# Recognizing a DUF4258 protein with a nanobody

A surface that mixes exposed hydrophobic side chains with charged ones poses a double problem: a binder must cover the former without stranding the latter away from water or a partner. The DUF4258 domain-containing protein from Brevibacillus presents such a site, spread over strands, loops and a helix. All structures and outcomes here are computed, and no experiment supports them.

Target: MQLLIMKHVRERMAERCITHDDVVTTIQNGHVVEAKEGRSVYTHGIIRVVATVHNNEMIVVFTVTYVSSYNRKAEALVMKLKITITEAYKILRNQDEETPP

Starting nanobody: QVQLQESGGGLVQAGGSLRLSCAASGSTIKDELLTWYRQAPGKQREWVATMDDDDKLYYASSVEGRFTLSRDNAKNTVYLQMNSLKPEDTAVYYCNLEADDDAYWGQGTQVTVSS

Predicted complex (target, then binder):
């Protein structure tokens, strides 16, 4: 299975602190809802991925986003701490990684 | 105003070669996702090959090793070199350009491979 993440999508992912592994995990483990024109929406945890599957051998990723509640958390940090949205996502993602069991 | 024009199709014997062209106007091919599809009569359209916005090349398993994508930026044209052609490659070949929310299609070019 080949995975195509377009360059501009990869650039947006970097700005929002979303990793390649986040995308792979979402496609492999996410709940799938079919959308228009042969596209599917994969949702896993805080990540949504919009993609198309060709011939059961390639996946083309068109969009990678956070769920709305996570975006609202980032926006709240921007207002509270007077930081950029990118800095807010970085804080949130670091907290997610540091959460002990 | 984006227009795509395929050319280079024709009749060829099995084992032969053809080179298809997809010329674009109104958009720059290298910035978008350019895909070749093919459709045989009575069948659904099938993905063949893709050149992405980072010049990476992807091929369907049925054509890998036989078909090669390339681009001429000066002519804003993508080529599909088709070698070792088989009768099952017979189809109308379409190029497709995907830009954000829009998709553009060429008119198609017929490729016929005889036994």
């Amino acid at each position: 299975m080949q995975l195509l993440i377009m360059k501009h999508v990869r650039e947006r992912m970097a700005e929002r602190c979303i990793t390649h592994d986040d995308v792979v995990t979402t496609i492999q483990n996410g709940h799938v809802v079919e959308a228009k024109e042969g596209r599917s929406v994969y949702t896993h945890g805080i990540i949504r991925v919009v993609a198309t599957v060709h011939n059961n051998e390639m996946i083309v990723v068109f969009t990678v986003t956070y769920v709305s509640s996570y975006n609202r958390k980032a926006e709240a940090l921007v207002m509270k701490l007077k930081i950029t949205i990118t800095e807010a996502y970085k804080i949130l993602r670091n907290q997610d990684e540091e959460t002990p069991p | 105003q984006v227009q795509l024009q395929e050319s280079g199709g024709g009749l060829v014997q099995a084992g032969g070669s053809l080179r298809l062209s997809c010329a674009a106007s109104g958009s720059t091919i290298k910035d978008e996702l350019l895909t070749w599809y093919r459709q045989a009569p009575g069948k659904q359209r099938e993905w063949v090959a893709t050149m992405d916005d980072d010049d990476k090349l992807y091929y369907a398993s049925s054509v890998e090793g036989r078909f090669t994508l390339s681009r001429d930026n000066a002519k804003n044209t993508v080529y599909l070199q088709m070698n070792s052609l088989k009768p099952e490659d017979t189809a109308v070949y379409y190029c497709n350009l995907e830009a954000d929310d829009d998709a553009y299609w060429g008119q198609g070019t017929q490729v016929t491979v005889s036994s």

Numbering is sequential along each chain, not by antibody convention. Target residues are labelled as such, and all others belong to the nanobody. Each round modifies the template, the best design so far, and is judged against it.

## The target's N-terminal strand and loop

Round 1 combines L33->I in CDR1 with Y58->R in CDR2. L33 rests against target L4 and M6, while Y58 covers target Q2, L4 and M58. The pair is predicted to weaken binding. No reliable pose emerges, so contacts cannot explain the loss, though a charge may be unwelcome on this largely nonpolar patch.

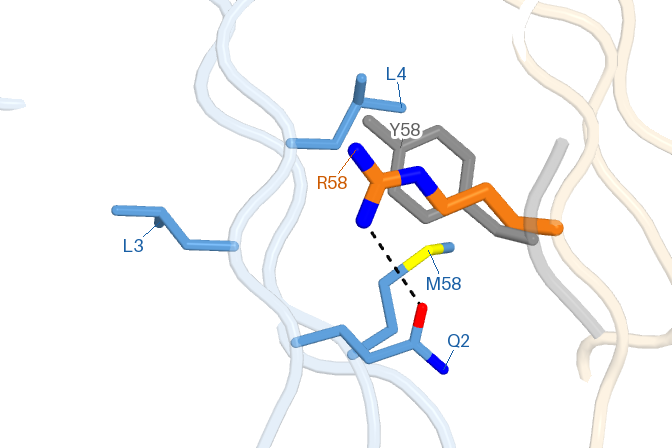
Y58->R beside target Q2, L4 and M58, with the old side chain gray, the new one orange and target residues blue. Here and below, any dashes link polar atoms that lie close in one sampled model; the text follows the consensus of the predictions, so the two can differ.

Round 2 tries D53->G and Y58->S. Y58 lies on the strands, while D53 touches target M6 and K7 and hydrogen-bonds to target H8 and the K7 and H8 backbone. Computed binding drops sharply. The nanobody cannot be placed with confidence, plausibly because both a carboxylate and a broad ring are gone.

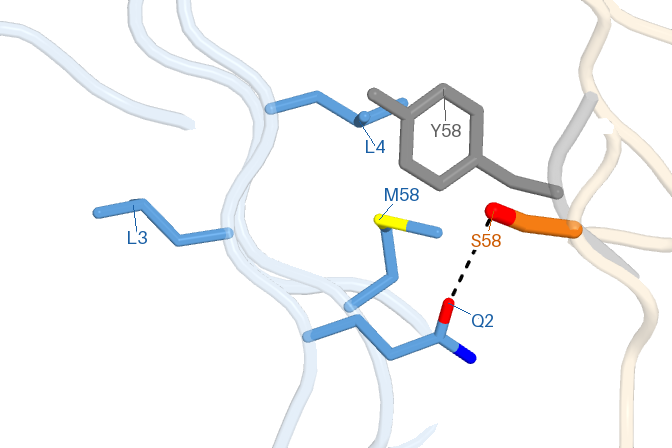
Y58->S near target Q2, L4 and M58.

In round 3, D53->N and Y58->T replace the same hydrogen-bonding acid and strand-covering ring. By the model, this variant is far less likely to bind. Its pose is uncertain too. Asparagine keeps aspartate's shape without its charge, but either substitution could be responsible.

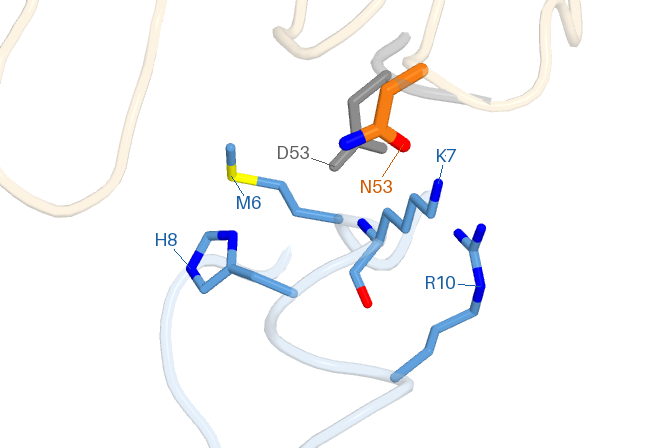
D53->N near target M6, K7, H8 and R10.

## The basic helix and the CDR3 patch

Round 4 brings D54->E and, in CDR3, E98->V. D54 touches target K7 and forms a salt bridge with target R10. E98 pairs with target R39 and leans on target F62. The modelled interface improves, and both substitutions enter the template.

E54 retains its predecessor's contacts, while V98 gives up the salt bridge but stays on target F62. L33 trades target L4 for F62, and Y59 loses a backbone hydrogen bond to target Q2. Nonpolar company for the phenylalanine may be worth more than the ion pair, although the longer reach of E54 could also contribute.

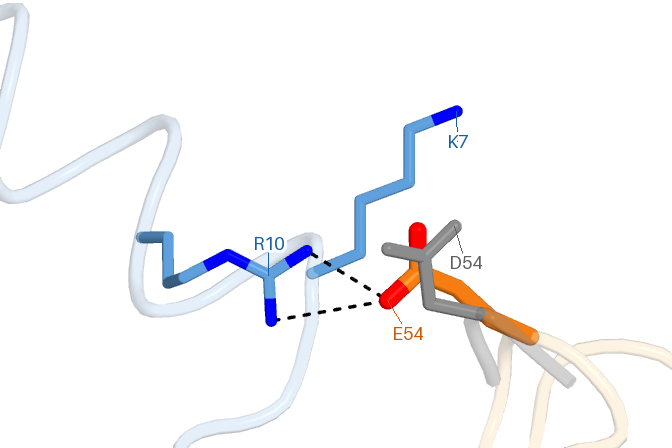
D54->E with target K7 and R10.

Round 5 introduces V98->Y and A103->H. V98 contacts target F62, and A103 only grazes target R39. Together they are predicted to stabilize the complex, and both are carried forward. Y98 spans target M6 and F62, and H103 meets target E37 and F62, though Y58 leaves target Q2. The two rings probably cover surface that the small side chains left open.

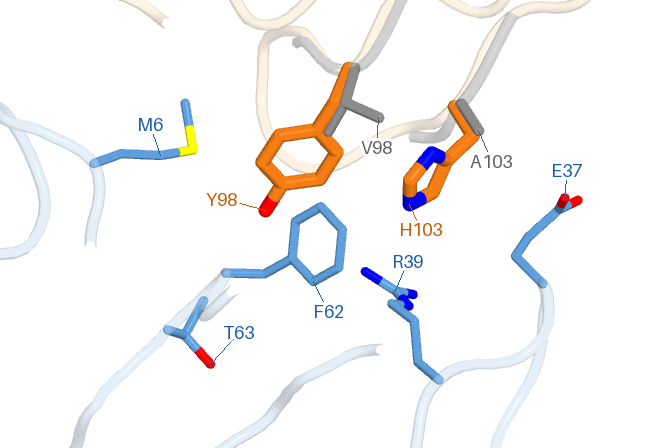
V98->Y and A103->H among target M6, E37, R39 and F62.

## The strand face and its borders

Round 6 makes D53->S and Y58->V, where D53 holds the backbone of target K7 and H8 and Y58 covers target L4 and M58. Computed binding goes down. S53 merely brushes target K7, and V58 reaches only target M58, suggesting that both are too short.

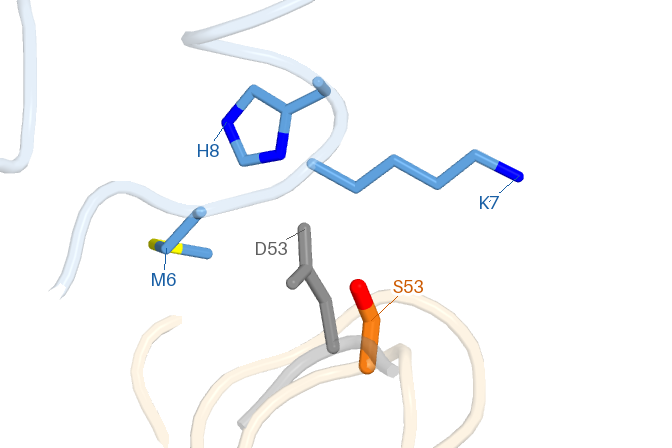
D53->S beside target M6, K7 and H8.

Round 7 exchanges two tyrosines: Y58->L over target L4 and M58, and Y98->K over target M6 and F62. The modelled interface deteriorates. L58 keeps both partners, but K98 loses target M6, and framework W105 loses a hydrogen bond to target E37. Neither replacement offers a flat face, which may loosen packing.

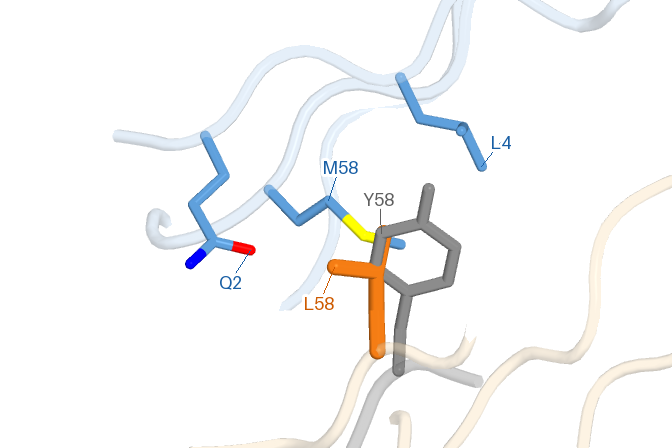
Y58->L with target Q2, L4 and M58.

Round 8 pairs L33->I with Y58->L. In the template, L33 touches target M6 and F62, and Y58 target L4 and M58. The combination is predicted to destabilize the complex greatly, and it yields no trustworthy pose. Since the leucine substitution allows a pose in round 7, suspicion falls on isoleucine, whose branch near the backbone may fit poorly.

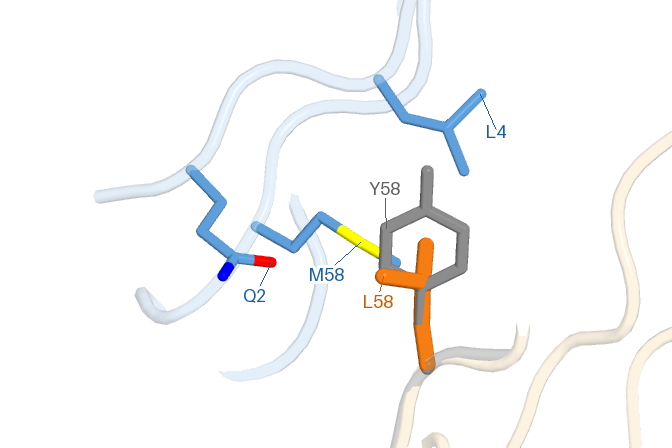
Y58->L laid onto the template's pose, near target Q2, L4 and M58.

## CDR2 at the start of the helix

Round 9 applies D53->F and Y58->S to the acid at the target's K7 backbone and the ring on target L4 and M58. Computed binding falls steeply. F53 touches target I5, M6, K7 and R10 but makes no hydrogen bonds. S58 bonds to target Q2 yet abandons target L4, and W47 and E54 each lose a contact. The new interactions apparently cannot repay those surrendered.

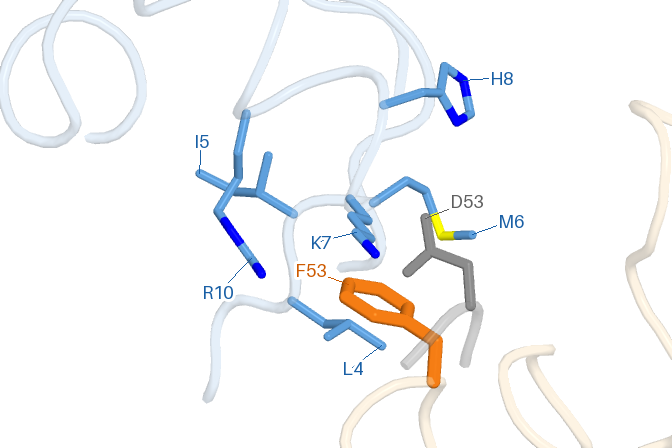
D53->F among target I5, M6, K7 and R10.

Round 10 tests D52->F and Y59->I. D52 sits against target L4, while Y59 scarcely reaches target E57. The model finds this variant much less likely to bind. I59 remains peripheral and F52 adds target M6, but D53 loses both that residue and its bond to the target's K7 backbone. W47 also loses its backbone bond to target N55. The bulky ring may be displacing its neighbour D53.

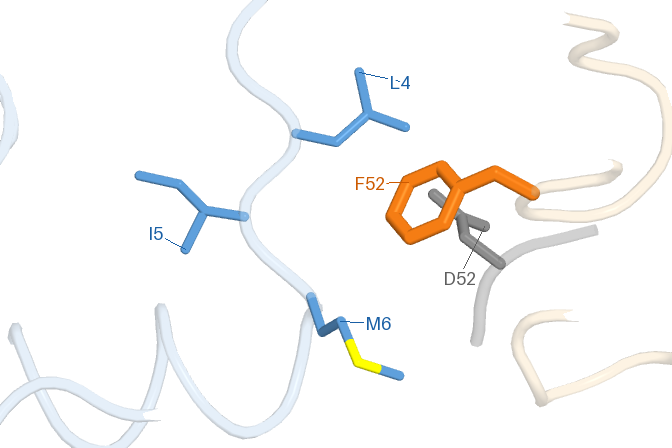
D52->F beside target L4, I5 and M6.

In round 11, D53->E lengthens the acid bonded to target K7 and H8, and Y58->F removes the hydroxyl from the ring on target L4 and M58. Predicted binding is essentially unchanged, and the template stays. E53 keeps the backbone bond to target K7 but none to H8, while F58 covers target Q2, L4 and M58. This suggests that carboxylate and ring are the useful features, with exact length and hydroxyl secondary.

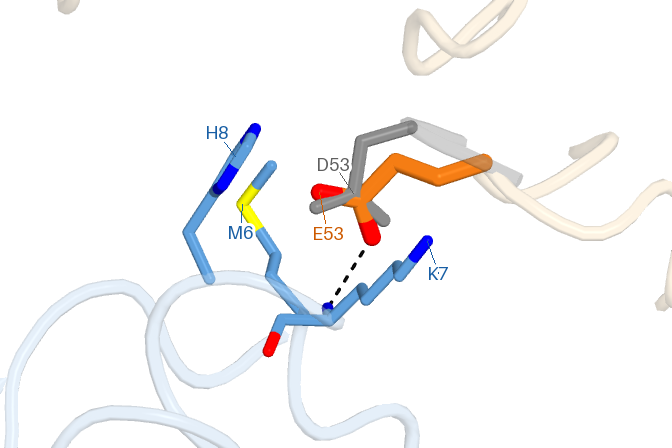
D53->E with target M6, K7 and H8.

Round 12 combines D52->E, at the contact with target L4, and E54->Y, at the contact with target K7 and R10. The modelled interface deteriorates badly. Y54 finds no lasting partner. E52 takes over the salt bridge to target R10 and the backbone bond to target K7, while D53 loses its hold on target M6 and K7. One acid seems a poor stand-in for two well-placed ones.

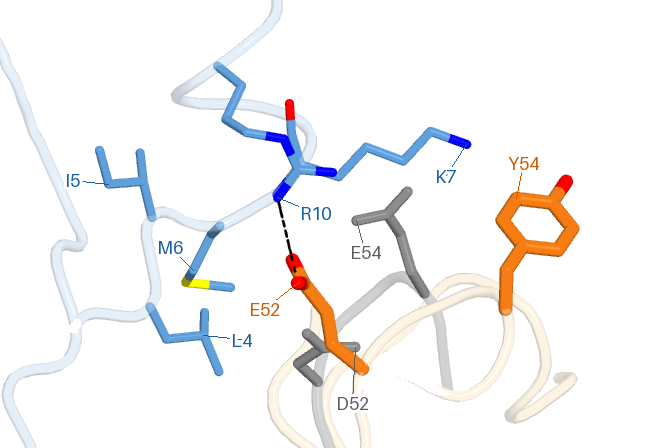
D52->E and E54->Y near target L4, M6, K7 and R10.

## Around target M6 and F62

Round 13 makes L33->D and Y58->I, replacing the leucine on target M6 and F62 and the tyrosine on target L4 and M58. This is predicted to weaken binding severely. No dependable pose is found, but burying a carboxylate among nonpolar groups would probably be costly, on top of losing the ring.

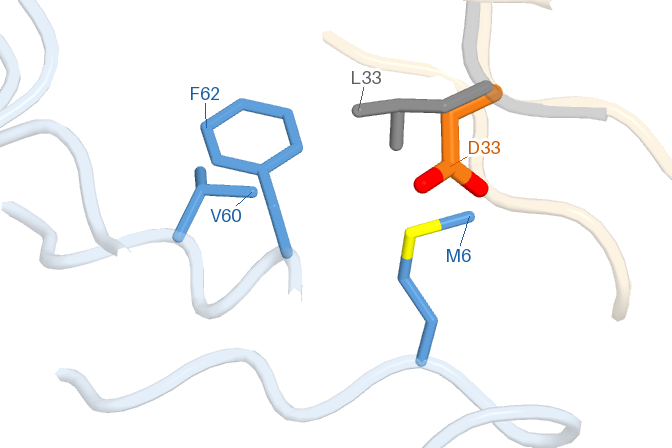
L33->D near target M6, V60 and F62.

Round 14 joins Y58->L, over target L4 and M58, with H103->W, against target E37 and F62. The variant is less likely to bind, by the model. W103 keeps both partners, but L58 holds only target L4, and W105 loses its bond to target E37. Thinner strand coverage or crowding by the larger ring could account for this.

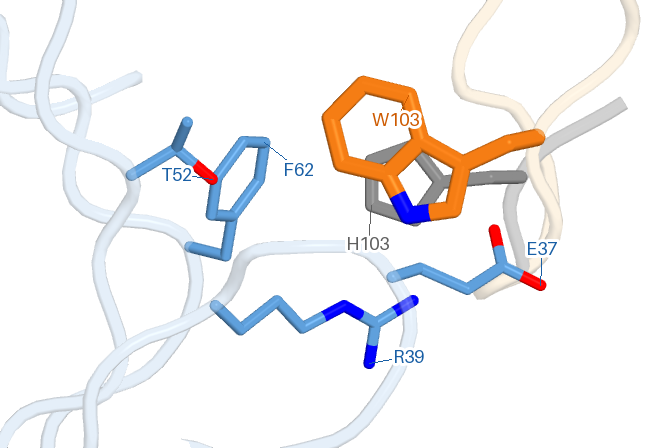
H103->W beside target E37, R39 and F62.

## CDR2 along target L4

Round 15 tries T50->S and D53->Y. T50 lightly touches target L4 and M58, and D53 bonds to target K7 and H8. Computed binding declines. S50 has no stable contact, whereas Y53 hydrogen-bonds to target R10 and the backbone of target I5 and K7. Meanwhile E54 slips off target K7 and W105 releases target E37, so accommodating the ring may cost more than it returns.

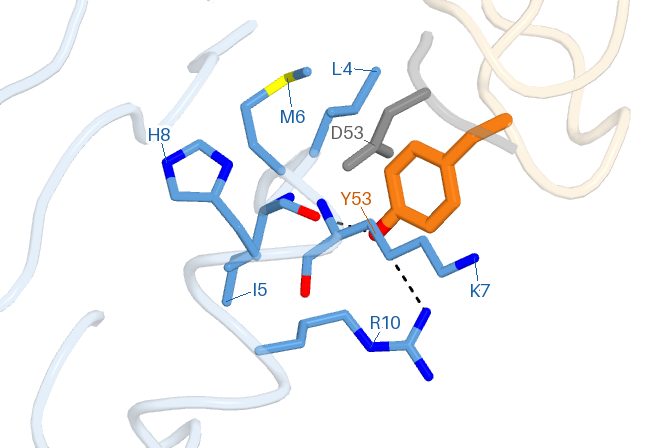
D53->Y among target I5, M6, K7 and R10.

Round 16 introduces D52->S and D102->E. D52 adjoins target L4, and D102 in CDR3 has no persistent partner. The pair is predicted to strengthen binding and joins the template. S52 still touches target L4, and E102 remains free. Y58 regains target Q2, while D53 loses its packing against target K7. The contacts explain little, though a small neutral residue may suit a leucine neighbour better than an acid does.

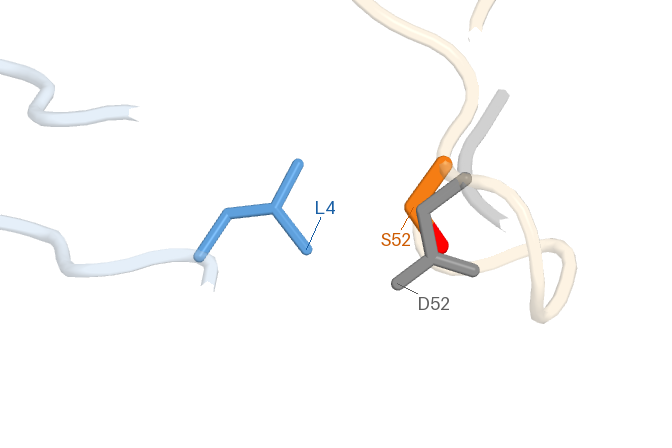
D52->S beside target L4.

## What the site asks of a binder

The round 16 design is the best overall and, by the model, far more likely to bind than the start. It carries D52->S, D54->E, E98->Y, D102->E and A103->H, and its interface is confidently predicted.

Final nanobody: QVQLQESGGGLVQAGGSLRLSCAASGSTIKDELLTWYRQAPGKQREWVATMSDEDKLYYASSVEGRFTLSRDNAKNTVYLQMNSLKPEDTAVYYCNLYADDEHYWGQGTQVTVSS

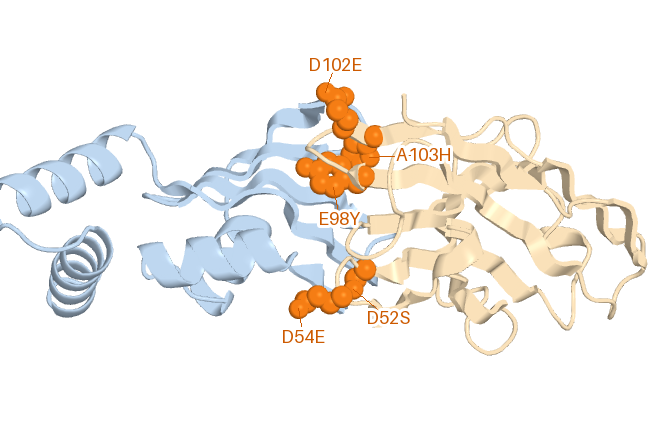
The final complex, with the target pale blue, the nanobody pale orange and side chains that differ from the start as orange spheres.

Because substitutions come in pairs, preferences at single positions are inferences. The predictions favor an aromatic ring at 58 over target L4 and M58, and leucine at 33 with tyrosine at 98 around target M6 and F62. Histidine at 103 borders that patch and, in the final model, hydrogen-bonds to target R39. Near the helix, they favor acids at 53 and 54, for the target's K7 backbone and R10 side chain, beside a small residue at 52. The unaltered framework completes the interface: Y37 and W47 meet target H54, S61 bonds to target E57, and W105 to target E37.

The predictions disfavor designs with a nonaromatic residue at 58, isoleucine or aspartate at 33, lysine at 98, a larger side chain at 52, or no acid at 53 or 54. Extra contacts are a poor guide when they displace interactions that neighbouring residues already make.